Researcher: How does an antibody grip a surface where aromatic rings, which favor burial, lie among lysines and arginines, which favor water or an opposite charge? That is the problem at this site on mammalian CDGSH iron sulfur domain 3.

The target sequence is: MPKDSLWKTSSREITGGRGGPECRLKQKPLIAQKTPIKVELKGGKRYKWCVCGRSKNQPFCDGSHLFQGTGLFPLWFKVKENRTVSLCTCKATQKPPYCDGTHKSQKIQCAQVGSPL

The starting antibody Fv, numbered sequentially along each chain, is: VH: DVQLQESGPSLVKPSQTLSLTCSVTGDSISFGYWSWIRKFPGNRLEYMGFVMHGDITEYNPSLKSRISITRDTSKNQYYLDLNSVTTEDTATYYCANTDKGYWGQGTLVTVSA VL: DIVLTQSPATLSVTPGNSVSLSCRASQSISNELHWYQQKSHESPRLLIKYVSYRASGIPSRFSGSGSGTDFTLSINSVETEDFGMYFCQQDQTDNLTFGGGTKLEIK

In silico complex, binder last:
Amino acid sequence: MPKDSLWKTSSREITGGRGGPECRLKQKPLIAQKTPIKVELKGGKRYKWCVCGRSKNQPFCDGSHLFQGTGLFPLWFKVKENRTVSLCTCKATQKPPYCDGTHKSQKIQCAQVGSPL
Amino acid sequence: DVQLQESGPSLVKPSQTLSLTCSVTGDSISFGYWSWIRKFPGNRLEYMGFVMHGDITEYNPSLKSRISITRDTSKNQYYLDLNSVTTEDTATYYCANTDKGYWGQGTLVTVSA
Amino acid sequence: DIVLTQSPATLSVTPGNSVSLSCRASQSISNELHWYQQKSHESPRLLIKYVSYRASGIPSRFSGSGSGTDFTLSINSVETEDFGMYFCQQDQTDNLTFGGGTKLEIK
Repeated sequence: MPKDSLWKTSSREITGGRGGPECRLKQKPLIAQKTPIKVELKGGKRYKWCVCGRSKNQPFCDGSHLFQGTGLFPLWFKVKENRTVSLCTCKATQKPPYCDGTHKSQKIQCAQVGSPL
Repeated sequence: DVQLQESGPSLVKPSQTLSLTCSVTGDSISFGYWSWIRKFPGNRLEYMGFVMHGDITEYNPSLKSRISITRDTSKNQYYLDLNSVTTEDTATYYCANTDKGYWGQGTLVTVSA
Repeated sequence: DIVLTQSPATLSVTPGNSVSLSCRASQSISNELHWYQQKSHESPRLLIKYVSYRASGIPSRFSGSGSGTDFTLSINSVETEDFGMYFCQQDQTDNLTFGGGTKLEIK
């Protein structure tokens, strides 16, 4: 019940607030978490960053964009060599998929997890 | 309002190098992958390769020996060099980010003596 | 190399009728199959990503289905603006490939 009453219902009712004639536009990403996740990446390997904020395997895609029909698709990416990076979970970064500190903003910190950007 | 624009010669002689520029506005090429794709007469599309963050490249194996894709993030541009062209390289060349669905208008390049 | 085979090569249809376009992969590509439309003298336009998810601004008469190796693009009640080339594209691997295309033309 609690998780269903927050962002799950929001997901279905995110009509884009713009008042367009049927939400033919992409849905907005949800804030999945308020802090980035550090991950160890292998060089040369493809990864898929969750754009929509609905993945249960943050920061990576788990197929939820397919089940939710959001019009948002994962962002795949690579690194050249093995390295540890911080990946965005608030979904508001200006340098996707990497954390740029946007999660520290008052807009994100005061928002509820699971709310649309 | 992302735009990709190809520029370069429309005519190249056999054995020369075809060099094209893609200029990108409205998004940064620093992240994601940025591709070159060509369409031959007869409507066949061929993926040529991409460049991405860290200057990581992957090329179509059929072109690997003569293709180079590079970028200049300070100009927000990326480039195609295709060496040793033949008349079979006559095509419309597109720059594209297929992950995001961005495509340039395409530029026809004819290889002819 | 993953080969995508599209059929038919040409499909003639009267506006208002429905059509289905086939794309077969030479090996499983899971759900990594995407559809493009290209009209004469235009750039390719993304229609559908991940088999069945319409890109922004694409009319609901376009739909996709399939998985693994067999995929279908359906156009319900074809409109005159729908005539042109349709390509499937896979990105299961870094060597992306396109199908040979289906030409949709007026009957």

Modeller: Every structure and binding outcome here is computed, with no measured affinity behind it.

Researcher: What happens with heavy-chain Phe31 to His together with heavy-chain Ile56 to Val?

Modeller: Phe31, in CDR-H1, rests on target Lys95, while Ile56, in CDR-H2, lies along target Lys78, Val79 and Lys80. Predicted binding is weaker, so the starting antibody remains the working design. The mutant cannot be placed reliably on the target, and neither swap can be blamed alone.

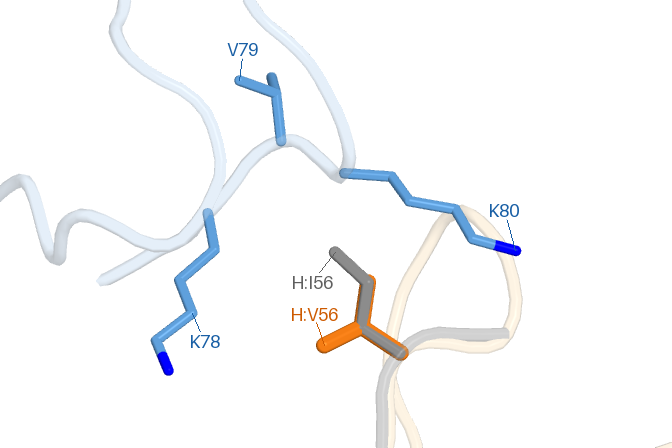
Heavy-chain Ile56 to Val is overlaid on the earlier pose, with the old side chain gray, the new one orange, and target Lys78, Val79 and Lys80 blue. Dashes in these pictures mark polar contacts in a single prediction; some don't hold up in repeat predictions, and the text doesn't count them.

Researcher: And heavy-chain Asp99 to Gln, in CDR-H3?

Modeller: The aspartate only grazes target Pro74 and Trp76. This swap is expected to help and enters the working design. Gln99 lies against Trp76 and hydrogen-bonds to its backbone. As the antibody shifts, Trp76 gains light-chain Asp91 as a partner and loses heavy-chain Phe50 and Met52. An amide probably suits this spot because it can donate hydrogen bonds and costs less to bury than a charge.

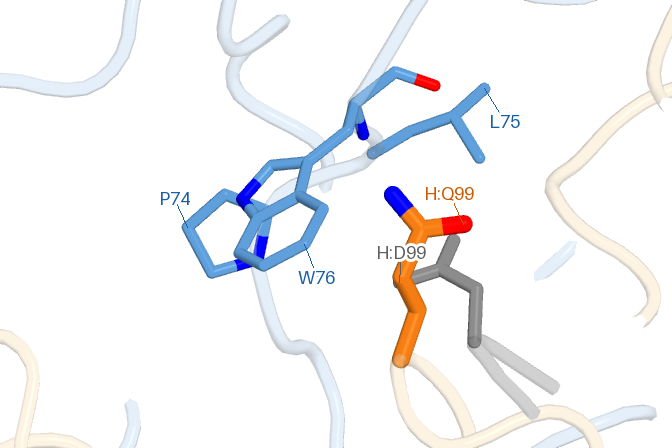
Heavy-chain Asp99 to Gln is shown with target Pro74, Leu75 and Trp76.

Researcher: What about heavy-chain Met52 to Asn?

Modeller: This CDR-H2 methionine leans on target Phe77 and Lys78. Computed binding goes down, so Met52 stays. In the altered pose, asparagine hardly reaches either residue, suggesting it is too short.

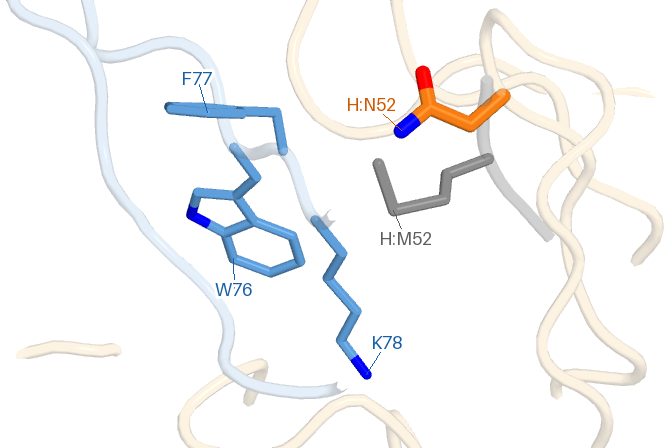
Heavy-chain Met52 to Asn appears beside target Trp76, Phe77 and Lys78.

Researcher: Light-chain Asp91 to Thr, in CDR-L3?

Modeller: Asp91 touches target Trp76, and its backbone hydrogen-bonds to target Arg46. Predicted binding is about the same, and the swap is left out. The bond survives, as a backbone bond can. The pose moves, bringing heavy-chain His53 onto target Tyr98 but losing packing at target Trp76 and Pro74, perhaps an even trade.

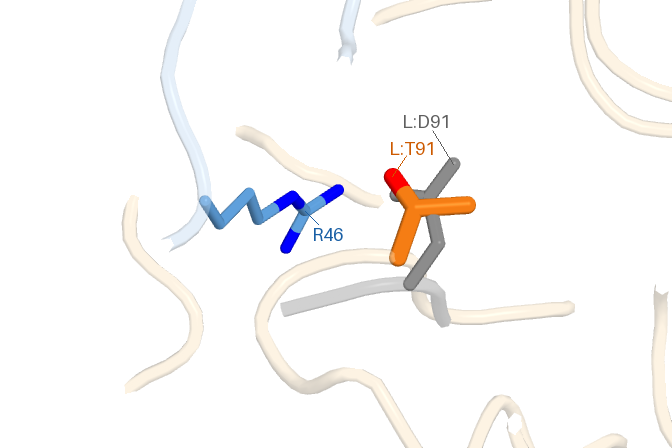
Light-chain Asp91 to Thr is overlaid in the new pose by target Arg46.

Researcher: How does light-chain Tyr50 to Asn fare?

Modeller: This CDR-L2 ring sits against target Phe73 and Pro74. Computed binding hardly moves, and tyrosine is retained. The antibody resettles with Asn50 against target Leu66, so the ring seems dispensable.

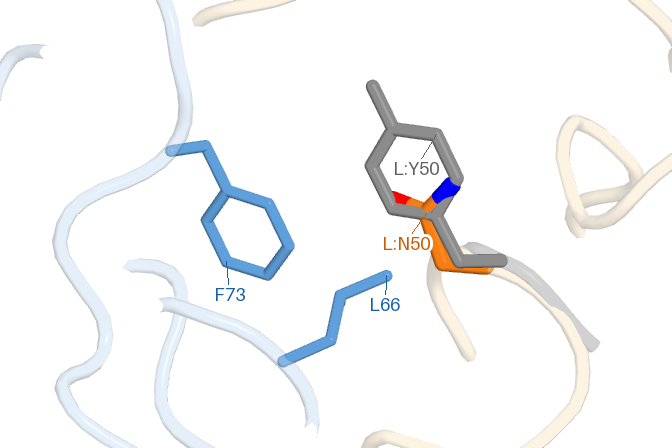
Light-chain Tyr50 to Asn is overlaid in the new pose with target Leu66 and Phe73.

Researcher: What of light-chain Glu32 to Asp with light-chain Leu96 to Ser?

Modeller: Glu32, in CDR-L1, forms a salt bridge with target Lys48, and Leu96, in CDR-L3, brushes target Trp76. The pair leaves predicted binding much as it was and is not kept. The pose adjusts, and serine has no stable target contact. The shorter acid still reaches Lys48, so charge may matter more than length there.

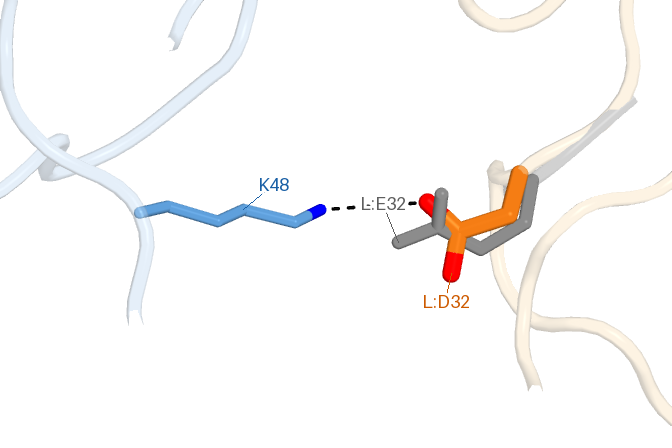
Light-chain Glu32 to Asp is overlaid in the new pose near target Lys48.

Researcher: And light-chain Ala55 to Met?

Modeller: This CDR-L2 alanine has no lasting contact with the target. Computed binding goes up, and Met55 joins the working design. It reaches target Phe73, while a shift brings light-chain Tyr53 against target Gly71. A long, flexible, nonpolar side chain plausibly covers aromatic surface that alanine cannot reach.

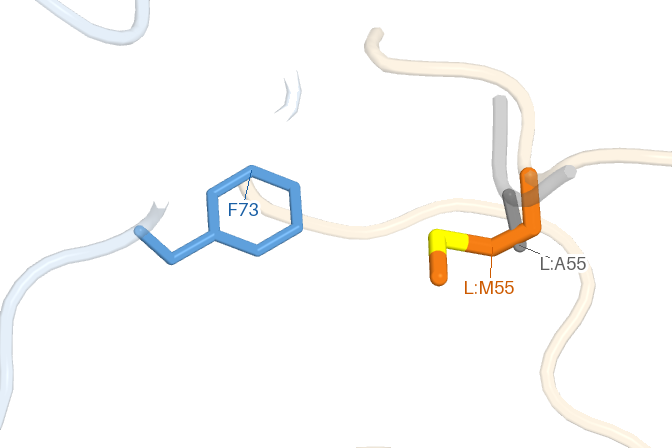
Light-chain Ala55 to Met is overlaid in the new pose beside target Phe73.

Researcher: What does heavy-chain Gly54 to Asp do?

Modeller: Gly54, in CDR-H2, just skims target Lys80. No real change in binding is expected, so glycine stays. In the shifted pose, the Asp54 backbone hydrogen-bonds to Lys80, and heavy-chain His53 to the backbone of target Lys78. These bonds may merely replace bonds to water.

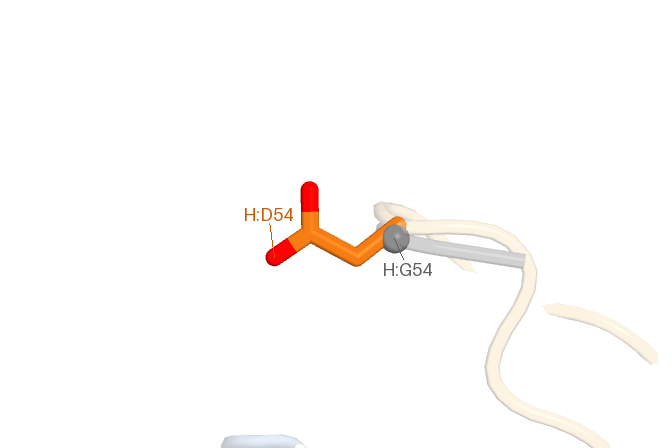
Heavy-chain Gly54 to Asp is overlaid in the new pose, with no target residue near enough to draw.

Researcher: And heavy-chain Gly54 to Trp?

Modeller: Starting from the same faint contact with target Lys80, predicted binding again holds level, and the swap is set aside. The indole meets target Val79, Arg83 and Tyr98. With the pose changed, heavy-chain Phe31 touches Tyr98, and heavy-chain His53 hydrogen-bonds to both Tyr98 and the target's Lys78 backbone. Why these additions bring no gain is unclear.

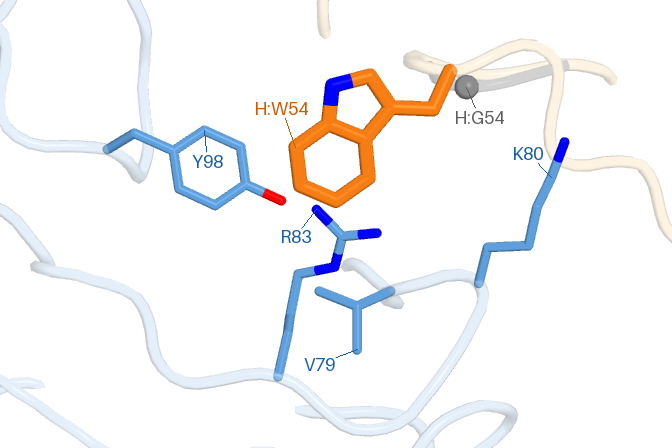
Heavy-chain Gly54 to Trp is drawn with target Val79, Lys80, Arg83 and Tyr98.

Researcher: What about heavy-chain Ile56 to Val with light-chain Arg54 to Leu?

Modeller: Ile56 lies along target Lys78 to Lys80, while Arg54, in CDR-L2, has no settled target partner. Computed binding is similar, and neither swap is adopted. Valine keeps isoleucine's contacts, and leucine meets target Arg24. Heavy-chain His53 reaches target Tyr98, and the light-chain Ser60 backbone bonds to target Glu22. Valine seems tolerable, which casts suspicion on heavy-chain Phe31 to His in the earlier pair without isolating it.

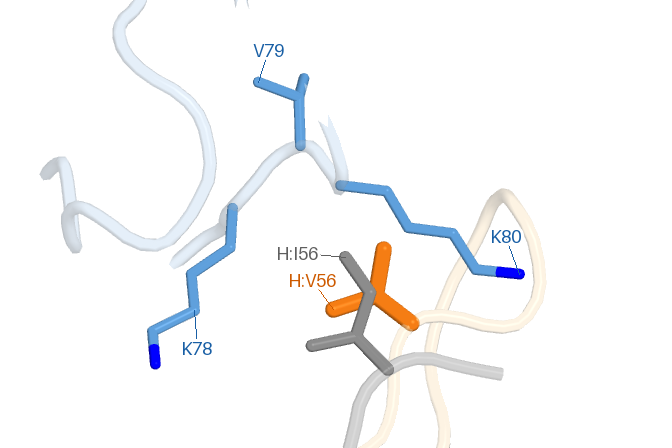
Heavy-chain Ile56 to Val is shown along target Lys78, Val79 and Lys80.

Researcher: Heavy-chain Tyr33 to Leu, in CDR-H1?

Modeller: The tyrosine rests against target Trp76. Predicted binding is essentially unchanged, so Tyr33 remains. Leucine also touches Trp76, suggesting that nonpolar bulk suffices for that contact. Heavy-chain Phe50 replaces light-chain Asp91 against Trp76, and heavy-chain Phe31 and His53 meet target Tyr98.

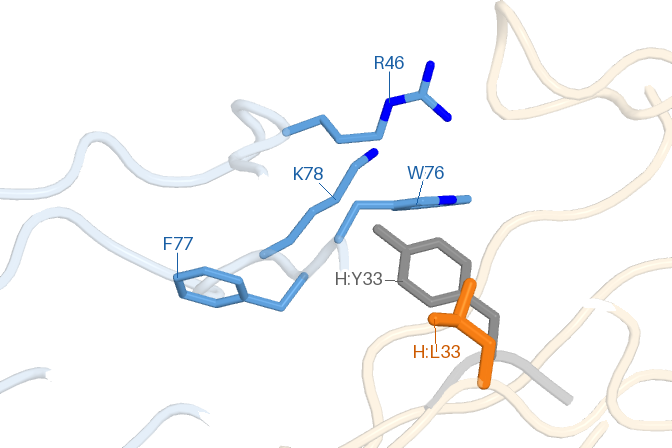
Heavy-chain Tyr33 to Leu appears with target Arg46, Trp76, Phe77 and Lys78.

Researcher: How about light-chain Asp91 to Trp?

Modeller: Asp91 still has its backbone bond to target Arg46 and its contact with target Trp76. The swap is expected to hurt and is dropped. Tryptophan keeps both and also presses on Arg46, but the pose moves. Light-chain Gln92 loses its bond to Arg46, and light-chain Tyr50 leaves target Pro74. Heavy-chain Gln99 gains a bond to the Pro74 backbone but stops packing against Trp76, which heavy-chain Phe50 now touches. Since threonine is tolerated, the bulk probably unsettles its neighbors.

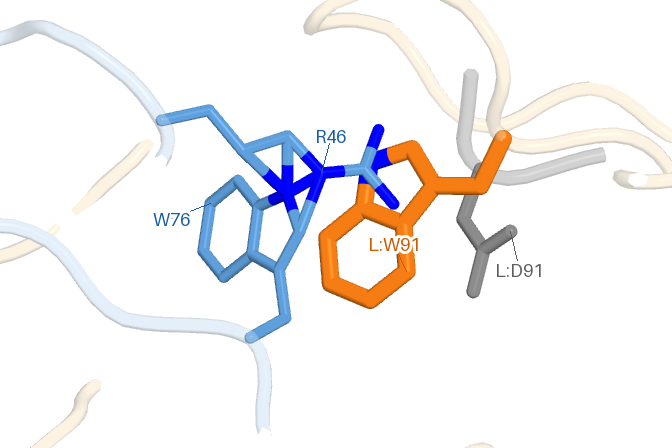
Light-chain Asp91 to Trp is drawn beside target Arg46 and Trp76.

Researcher: What happens with heavy-chain Tyr33 to Trp plus heavy-chain Met52 to Glu?

Modeller: Tyr33 contacts target Trp76, and Met52 contacts target Phe77 and Lys78. Predicted binding is stronger, and both swaps pass into the working design. Trp33 spans target Arg46, Trp76 and Lys78. Glu52 keeps methionine's contacts and hydrogen-bonds to the Lys78 backbone. Heavy-chain Phe50 also meets Lys78, and heavy-chain Gln99 bonds to the backbone of target Pro74, which light-chain Tyr50 releases. An electron-rich indole may suit the cationic neighbors, and glutamate has reach that asparagine lacks, but the credit cannot be divided.

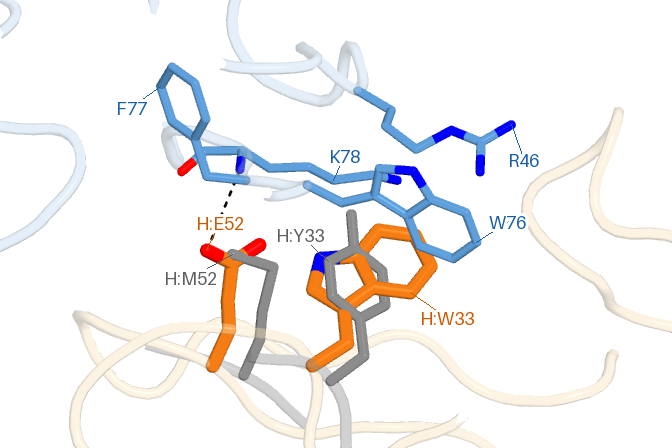
Heavy-chain Tyr33 to Trp and Met52 to Glu are shown with target Arg46, Trp76, Phe77 and Lys78.

Researcher: And heavy-chain Gly54 to Thr?

Modeller: Glycine still only grazes target Lys80. Computed binding goes down, so it stays. Thr54 makes a backbone bond to Lys80, but the shift separates heavy-chain Phe31, Phe50 and Glu52 from target Lys95, Lys78 and Phe77, respectively. Light-chain Asn31 and Tyr50 pick up target Leu66 and Pro74. Size alone is an unlikely cause, given aspartate and tryptophan. Threonine's branching near the backbone, or the changed neighbors, may be responsible.

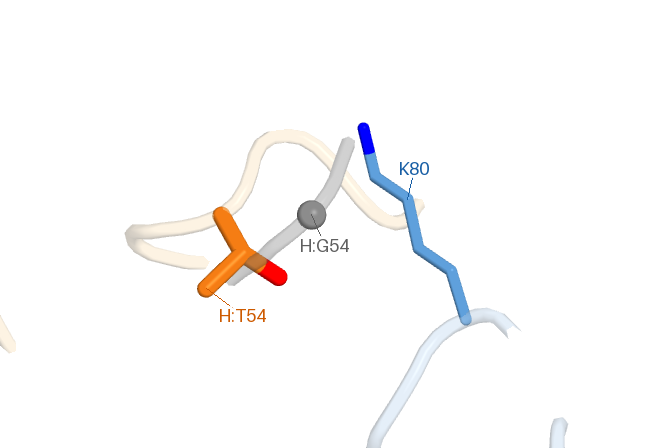
Heavy-chain Gly54 to Thr appears near target Lys80.

Researcher: Heavy-chain His53 to Tyr, next door?

Modeller: In the working design, histidine lies against target Tyr98. The mutant is expected to bind about equally and is not taken forward. Tyrosine makes the same contact, so either ring seems adequate.

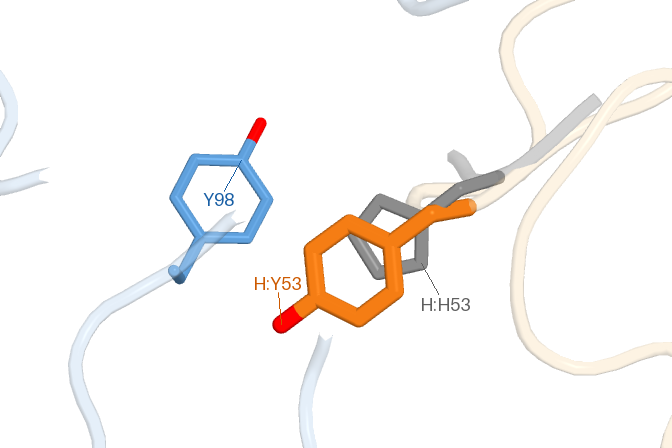
Heavy-chain His53 to Tyr is drawn with target Tyr98.

Researcher: What about heavy-chain Gln99 to Asn?

Modeller: Gln99 bonds to the backbone of target Pro74 and rests on target Trp76. Computed binding holds steady, and glutamine is kept. Asparagine preserves both interactions, supporting the idea that the neutral amide matters more than length.

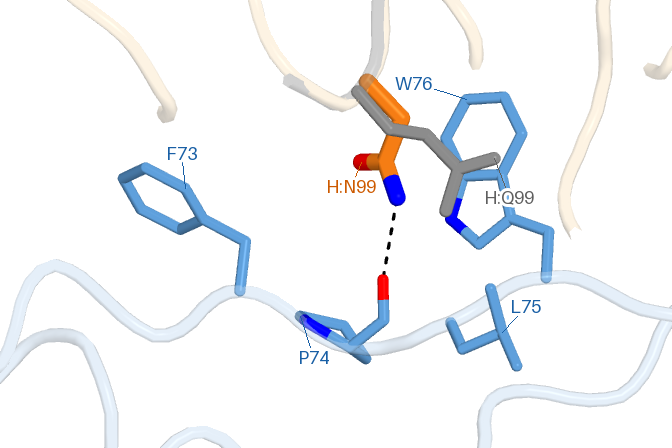
Heavy-chain Gln99 to Asn is shown with target Phe73, Pro74, Leu75 and Trp76.

Researcher: And light-chain Leu96 to Ile?

Modeller: Leucine makes only glancing contact with target Trp76. Predicted binding is far weaker, so Leu96 stays. Isoleucine has no persistent target contact, heavy-chain Trp33 and Phe50 lose target Lys78, and heavy-chain Gln99 loses its bond to target Pro74. Serine is tolerated in the earlier double mutant, so losing leucine's touch is a poor explanation. Isoleucine's branching may instead disturb the heavy-chain arrangement that now includes Trp33.

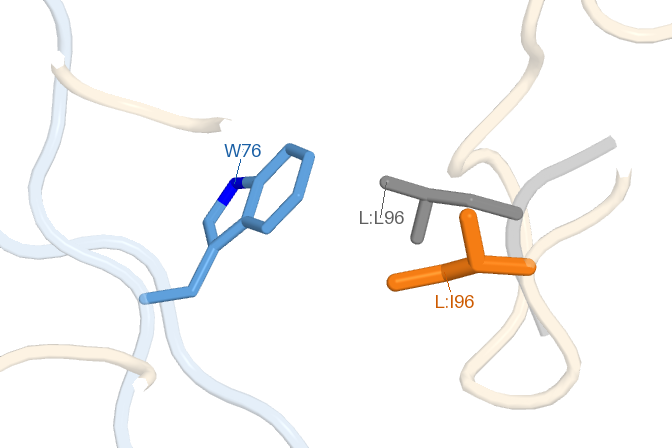
Light-chain Leu96 to Ile appears beside target Trp76.

Researcher: How does light-chain Ser56 to Gly fare?

Modeller: This CDR-L2 serine brushes target Glu22, Cys23 and Arg24. There is little difference in predicted binding, and serine remains. Glycine makes no consistent contact, suggesting those light touches contribute little.

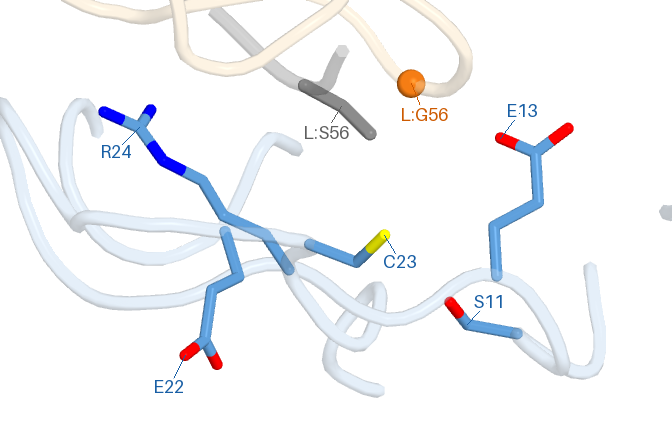
Light-chain Ser56 to Gly is drawn with target Ser11, Glu13, Glu22, Cys23 and Arg24.

Researcher: Which design comes out best overall?

Modeller: The one carrying heavy-chain Tyr33 to Trp, Met52 to Glu and Asp99 to Gln, plus light-chain Ala55 to Met. Its predicted binding is far stronger than the starting antibody's, and its interface is modelled with confidence.

Its sequence is: VH: DVQLQESGPSLVKPSQTLSLTCSVTGDSISFGWWSWIRKFPGNRLEYMGFVEHGDITEYNPSLKSRISITRDTSKNQYYLDLNSVTTEDTATYYCANTQKGYWGQGTLVTVSA VL: DIVLTQSPATLSVTPGNSVSLSCRASQSISNELHWYQQKSHESPRLLIKYVSYRMSGIPSRFSGSGSGTDFTLSINSVETEDFGMYFCQQDQTDNLTFGGGTKLEIK

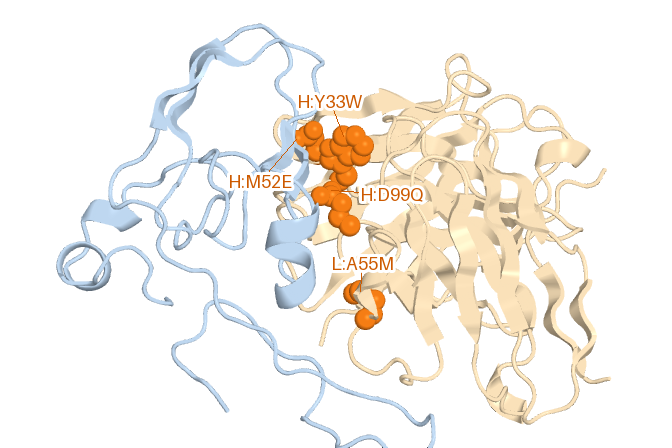
The whole final complex shows the target in pale blue and the antibody in pale orange, with side chains that differ from the start as orange spheres.

Researcher: So what does this target want from a binder?

Modeller: The predictions favor covering the target's stretch from Phe73 to Lys80 while hydrogen-bonding to its backbone. That means a neutral amide at heavy-chain 99 beside target Trp76, and a long nonpolar side chain at light-chain 55 against target Phe73. They also favor heavy-chain Trp33 and Glu52, as a pair, around target Lys78.

Around that core, the modelled interface meets positive charges with acids: light-chain Glu32 pairs with target Lys48, light-chain Asp94 with target Arg46 and Lys78, and heavy-chain Glu58 with that same Lys78.

The predictions disfavor isoleucine at light-chain 96 most strongly. They also count against tryptophan at light-chain 91, asparagine at heavy-chain 52, threonine at heavy-chain 54, and heavy-chain His31 combined with Val56. Extra contacts at the edge are not by themselves expected to help, especially when they come at the expense of the core.